User: I have a nanobody and its target, a ribbon-helix-helix domain-containing protein from Rhodospirillales.

Target: MTTKRSIRIGGRSTSVALEPEFWRVLDGMAASAGKTLAALVREQAANTPDNLASRLRVAALEGGRHGLHA

Starting nanobody: QVQLQESGGGLVQAGGSLRLSCAAAGRTSSIYVVGWFRQAPGKEREFVGTMLWSGGSTYYADSVKGRFIISRDNAKNTVYLQMNSLKPEDTAVYYCAAVIPGTDDSSDWQYWGQGTQVTVSS

A model of the two together, with the target as the first chain:
Amino acid sequence: MTTKRSIRIGGRSTSVALEPEFWRVLDGMAASAGKTLAALVREQAANTPDNLASRLRVAALEGGRHGLHA
Amino acid sequence: QVQLQESGGGLVQAGGSLRLSCAAAGRTSSIYVVGWFRQAPGKEREFVGTMLWSGGSTYYADSVKGRFIISRDNAKNTVYLQMNSLKPEDTAVYYCAAVIPGTDDSSDWQYWGQGTQVTVSS
Repeated sequence: MTTKRSIRIGGRSTSVALEPEFWRVLDGMAASAGKTLAALVREQAANTPDNLASRLRVAALEGGRHGLHA
Repeated sequence: QVQLQESGGGLVQAGGSLRLSCAAAGRTSSIYVVGWFRQAPGKEREFVGTMLWSGGSTYYADSVKGRFIISRDNAKNTVYLQMNSLKPEDTAVYYCAAVIPGTDDSSDWQYWGQGTQVTVSS
């Protein structure tokens, strides 16, 4: 089960669908750094030529392993 | 959309406590996250802590962990910053900020209050 969020990247709206558990981790990662979710997503998008959803799942897994801190 | 107003700032001695309020008006049901930031004279704005609106999870900068507590009163659409064990280094103008999800996609926080001064004397 996935949920979608719309985020502007490069002047275009991009719809990303992720499982709620991944959104929860990404929300926490952004919040713990004092960033917006959009800022976090755009950082990940800038570093990938491929599927943004897959990139974000990897980022969430890496963030969960290392814990969240400022 | 959302208007934010901080209050509760003032002068307090080191080791003291102070509670700031951030009153929200407008489309408050659409708020995704509220954050507290601070800026001392001549310094860059610094992240203090955040609260995710859904679920109420809170996060803090390392410099304030264990001393500051963010809470919320949904009936009053108000977020609080309880500041304990205050240090002179906590002296700053404190701002609350909010994000509403939608087509206004920004890497920056969207809505800001005017700020409230906190001065901690040694």

How does this design sit?

Expert: Every structure and outcome here reflects what a prediction model makes of the interface, with no laboratory measurement behind it. Numbering is sequential along each chain, not by an antibody scheme.

The binder covers a target helix and the loop after it. In CDR1, its Y32 hydrogen-bonds to target D27 and rests against L37. In CDR2, T50, L52 and Y59 surround target A31, with T50 bonding to its backbone. Framework F47 lies over target S32, A33 and G34. In CDR3, D105 meets target R8, while S106, S107 and W109 hydrogen-bond to target T36, R42 and G34, respectively.

User: What does D104Q do in the binder's CDR3?

Expert: The modelled interface improves. D104 has no steady partner, and the neutral glutamine only grazes target R8, so the contacts do little to explain the gain. This becomes the working design.

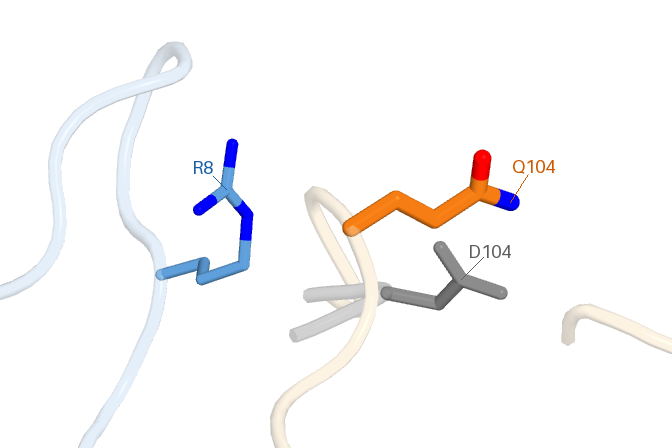
D104Q near target R8, with the old side chain gray, the new one orange and target residues blue. Throughout, dashed lines are the polar contacts of just the one model drawn; a bond that most other predictions lack is treated as absent in the text.

User: And S57R+S107G?

Expert: The pair improves the modelled interface, and both are carried forward. In CDR2, S57 has no lasting contact, whereas the longer arginine lies along target R24 and hydrogen-bonds to its backbone, despite their like charges. G107 keeps a backbone bond to target T36 but gives up the serine's contacts with A39 and R42.

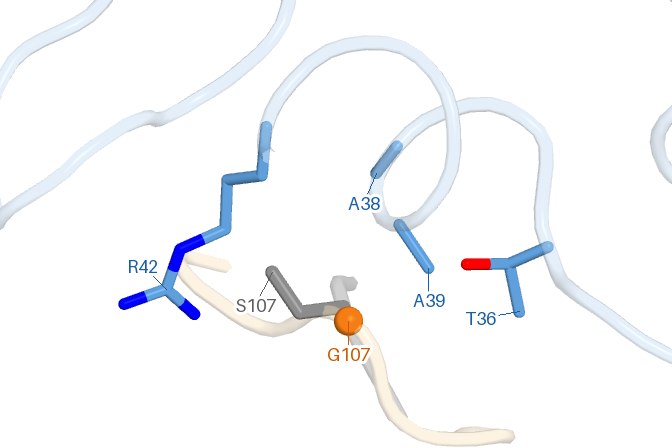
S107G beside target T36, A38, A39 and R42.

User: What happens with R57S?

Expert: The modelled interface deteriorates sharply. Serine loses the hold on target R24, and a new bond from the binder's D105 backbone to target R42 does not compensate. This isolates the arginine, which probably drove the previous gain and stays in the working design.

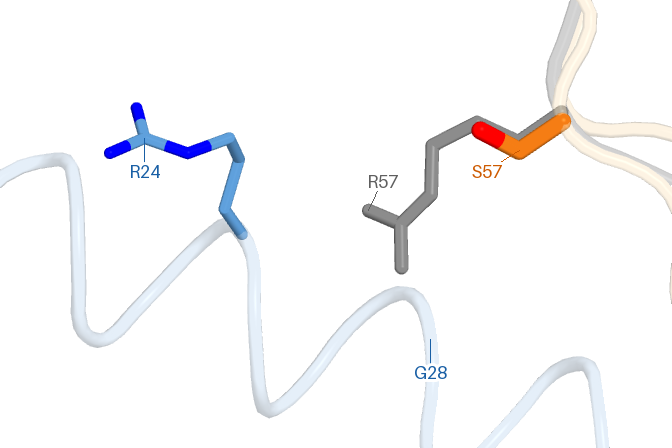
R57S near target R24 and G28.

User: How about Y32G+Q104S+S106I+D108Q?

Expert: There is a large deterioration, and the model cannot place the binder reliably. Glycine removes the ring and hydroxyl that meet target L37 and D27. The replaced CDR3 residues only skim target R8, R42 and T36, so losing Y32 is a plausible cause, though this step cannot single it out.

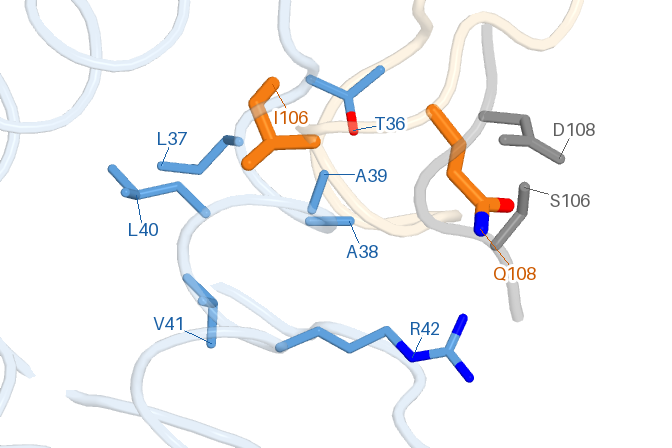
S106I and D108Q, overlaid on the earlier pose, near target T36, A39 and R42.

User: What about Y32K alone?

Expert: The modelled interface deteriorates badly, leaving no trustworthy pose. Lysine could in principle pair with target D27, but it lacks the flat ring that lies against D27 and L37. Opposite charge apparently cannot replace that fit.

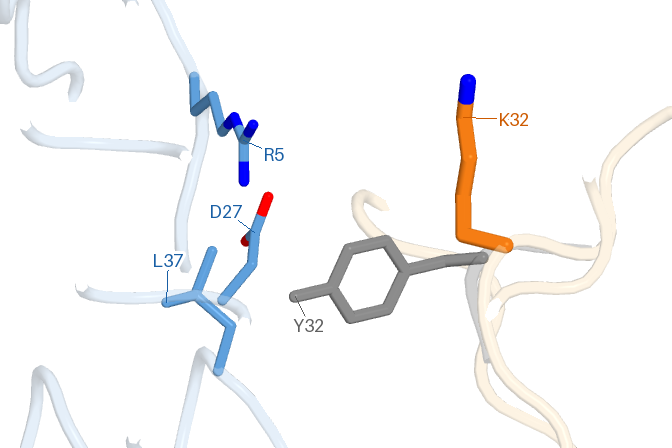
Y32K, overlaid on the earlier pose, with target R5, D27 and L37.

User: And L52V+Y59R in CDR2?

Expert: Together they cause a steep deterioration, and the binder's position becomes uncertain. L52 normally touches target D27 and A31, while Y59 covers G28, A31 and S32. Valine has less reach, and arginine puts charge over these small helix residues. Either could be responsible.

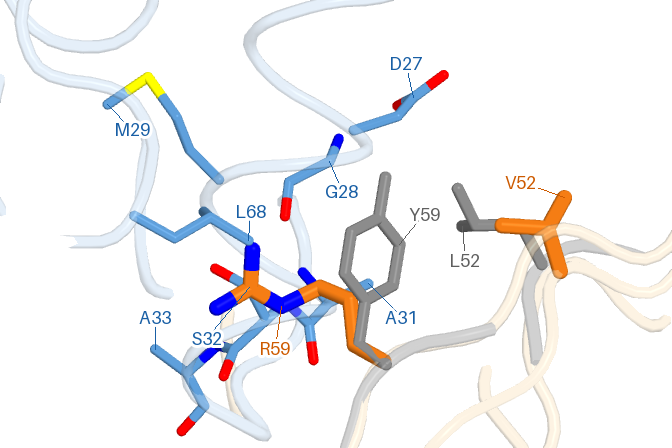
L52V and Y59R, overlaid on the earlier pose, by target D27, G28, A31 and S32.

User: What does Y32R give?

Expert: A severe deterioration, again without a dependable pose. Arginine offers a flat, hydrogen-bonding tip, yet fares like lysine. The site around target D27 and L37 seems to prefer a neutral aromatic, perhaps partly because target R5 is nearby.

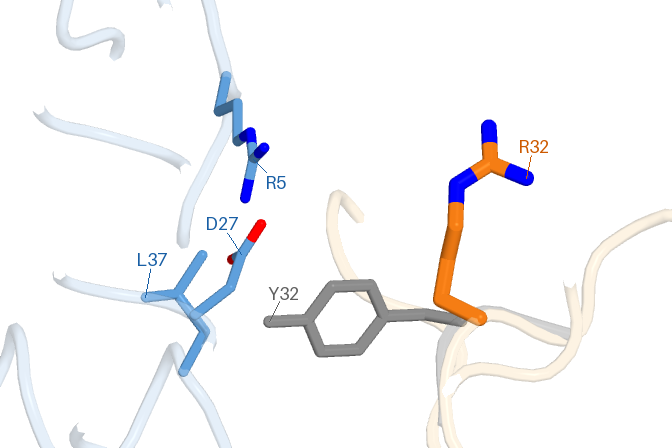
Y32R, overlaid on the earlier pose, with target R5, D27 and L37.

User: How does L52F fare?

Expert: The modelled interface deteriorates. Phenylalanine still meets target D27 and A31, but its neighbours change: binder T50 no longer nestles against A31, and binder Y32 leaves target L37 while gaining a hydrogen bond to R5. The bulkier ring probably crowds them, so leucine stays.

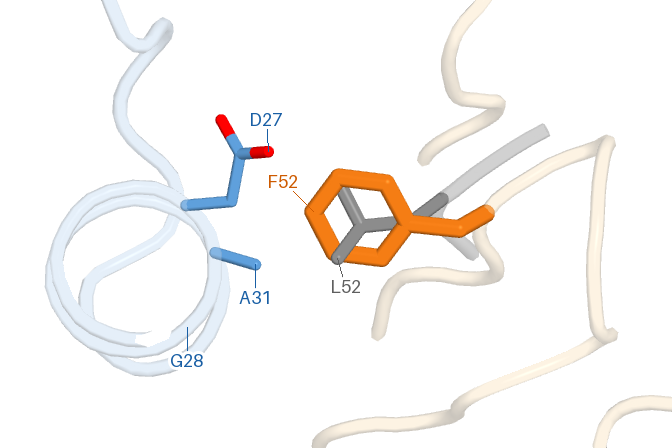
L52F against target D27, G28 and A31.

User: And T50E+D105E?

Expert: The deterioration is large, with no reliable placement. T50 fits against target A31 and bonds to its backbone carbonyl, which a charged glutamate is poorly suited to do. D105 only brushes target R8. That makes position 50 the likelier cause, though neither substitution is tested alone.

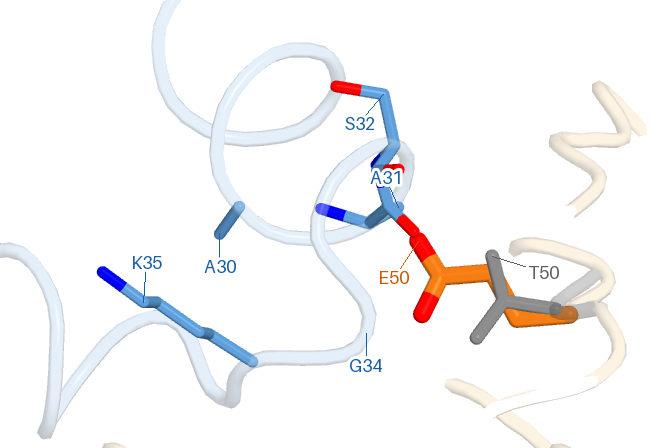
T50E, overlaid on the earlier pose, near target A31, S32 and G34.

User: What about L52Y+R57F+G102S+S106T?

Expert: This set makes the modelled interface deteriorate heavily, and the pose is unresolved. It puts a ring at 52, already unfavorable as phenylalanine, and removes the arginine that bonds to target R24. G102 and S106 have only glancing contact with target S6 and R42. The individual costs cannot be separated.

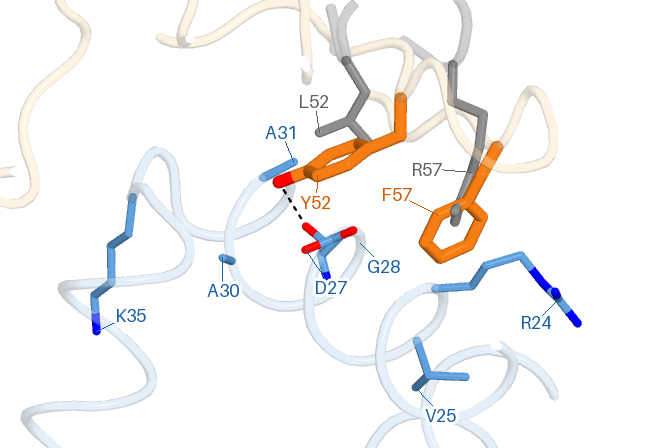
L52Y and R57F near target R24, D27, G28 and A31.

User: And L52K+R57P+Y59G+G107D?

Expert: The modelled interface deteriorates drastically, and no convincing pose emerges. The CDR2 substitutions replace side chains that cover the target helix from R24 to S32, plausibly stripping away much of that fit. Whether D107 could keep glycine's backbone bond to target T36 is unknown.

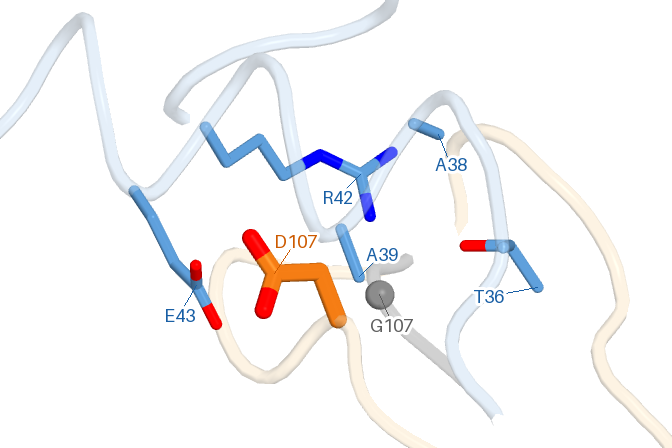
G107D near target T36, A39, R42 and E43.

User: What comes of Y32R+G102R+G107V+D108N?

Expert: A major deterioration, with the binder's placement in doubt. Y32R does this by itself, so little can be learned about the others, which alter light contacts with target S6 and T36 and the residue bonding to T36 through its backbone.

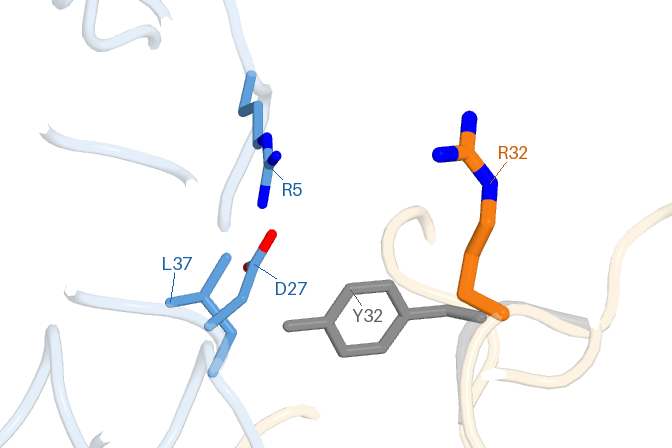
Y32R, overlaid on the earlier pose, by target R5, D27 and L37.

User: How about Q104D+D105W+S106D+G107S?

Expert: With these, the modelled interface improves. Q104 and D105 merely brush target R8. Now D104 forms a salt bridge with R8 and hydrogen-bonds to target S6 and S13, while W105 lies against target R5, I7 and L37 and pairs backbone to backbone with S6.

D106 trades serine's faint contact with target R42 for a backbone bond to T36. S107 keeps its own T36 bond, touches target A38 and bonds to R42, although binder V99 loses contact with T36.

The large indole may anchor CDR3 against the target's strand and so position D104, which had no steady partner at the start, but no substitution is isolated. All four enter the working design.

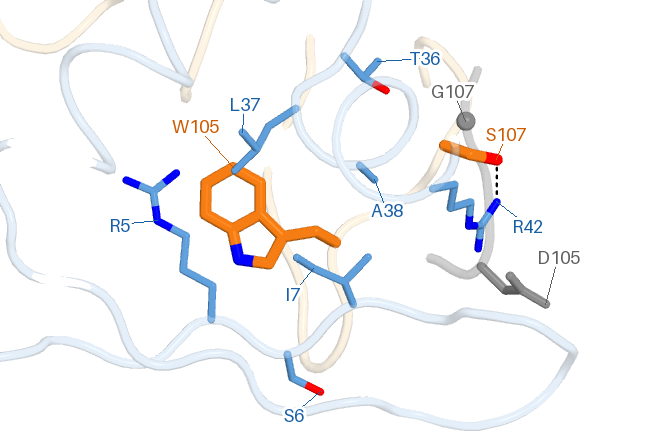
D105W and G107S, with the old binder overlaid on the new pose, among target R5, S6, I7, T36, L37 and R42.

User: What does Y32V+L52R do?

Expert: It makes the modelled interface deteriorate greatly, and the model no longer settles on a pose. Valine lacks the reach and hydroxyl of Y32, and arginine brings bulk and charge to leucine's place over target D27 and A31. The remodelled CDR3 does not make up for the pair.

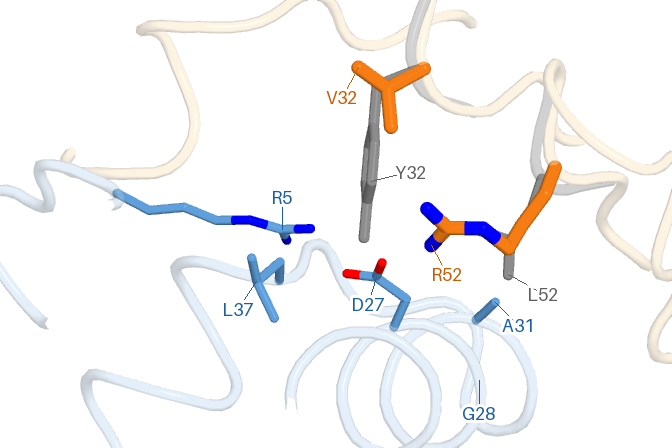
Y32V and L52R, overlaid on the earlier pose, near target D27, A31 and L37.

User: And Y32F+D104Y+S107Y+D108E?

Expert: The modelled interface deteriorates substantially. F32 still touches target D27 but loses the hydrogen bond and the L37 contact. Y104 rests on target S6 and R8 without aspartate's polar bonds, and Y107 keeps only the backbone bond to target T36.

There are gains: E108, replacing a marginal contact, bonds to target T36 and forms a salt bridge with R42, and binder D106 swaps its T36 bond for a salt bridge with target R8. These apparently cannot offset the losses, and the working design stands.

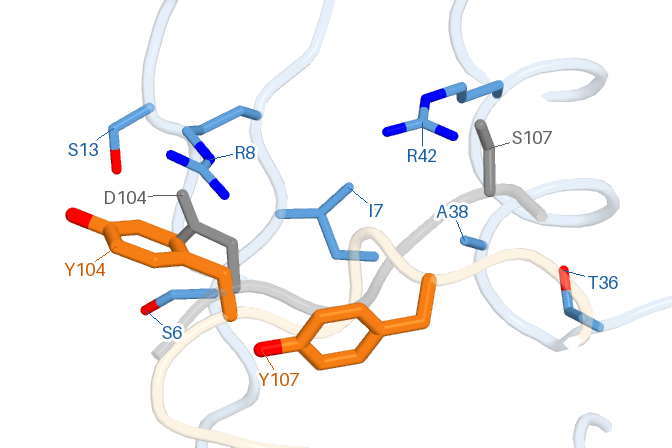
D104Y and S107Y with target S6, R8, S13, T36 and R42.

User: What about D104Q+S107T?

Expert: Here the modelled interface deteriorates, so neither is kept. Q104 retains only the bond to target S13. T107 loses the bonds to target T36 and R42, perhaps because its extra methyl fits poorly. Binder D106 again shifts from target T36 to R8, also touching I7. D104Q helped earlier, so either its effect depends on the surrounding loop or threonine accounts for the loss.

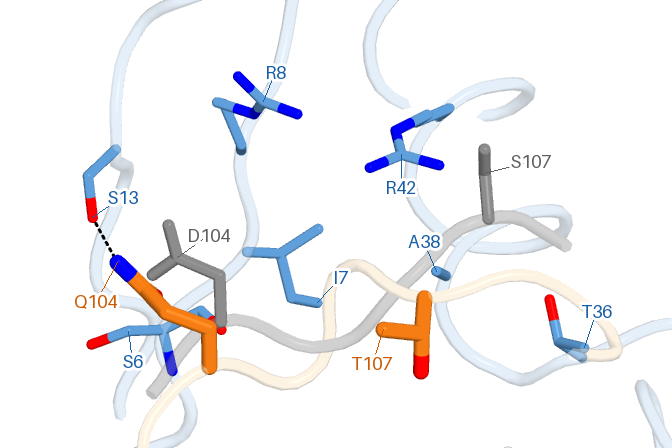
D104Q and S107T with target S6, R8, S13, T36 and R42.

User: Which design is best overall?

Expert: The one made by Q104D+D105W+S106D+G107S. Its modelled interface is confident and greatly improved over the start. With positions 104 and 107 restored, the net change is S57R+D105W+S106D.

Final nanobody: QVQLQESGGGLVQAGGSLRLSCAAAGRTSSIYVVGWFRQAPGKEREFVGTMLWSGGRTYYADSVKGRFIISRDNAKNTVYLQMNSLKPEDTAVYYCAAVIPGTDWDSDWQYWGQGTQVTVSS

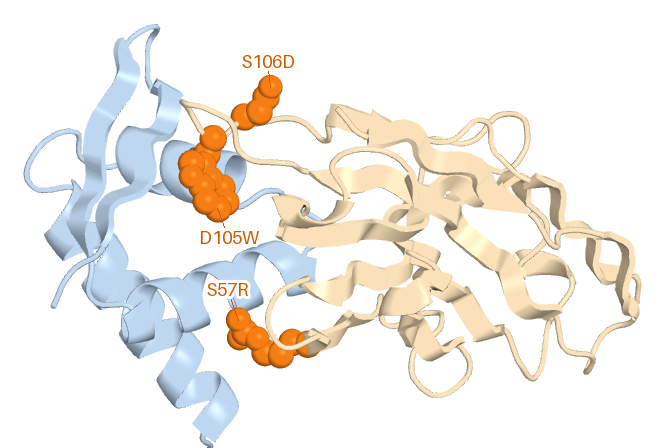
The final complex, with the target pale blue, the binder pale orange and side chains differing from the start as orange spheres.

User: What does this target want from a binder?

Expert: Along the target helix, the predictions favor tyrosine at binder position 32 for target D27 and L37, a medium-sized aliphatic leucine at 52, and arginine at 57 reaching the backbone of target R24. Binder T50 and Y59 cover target A31, though they are only changed in combinations. The untested F47 and W109 cover the region around target G34.

In CDR3, the predictions favor a combination: aspartate at 104 for target S6, R8 and S13, tryptophan at 105 against target R5, I7 and L37, D106 bonding through its backbone to target T36, and a small serine at 107 for target T36 and R42.

They argue against positive charge at 32, an aromatic ring at 52 and shortening 57 to serine. Larger residues at 107 appear only in combinations that fare worse. Throughout, a close fit and well-placed hydrogen bonds seem to matter more than simply offering the target an opposite charge.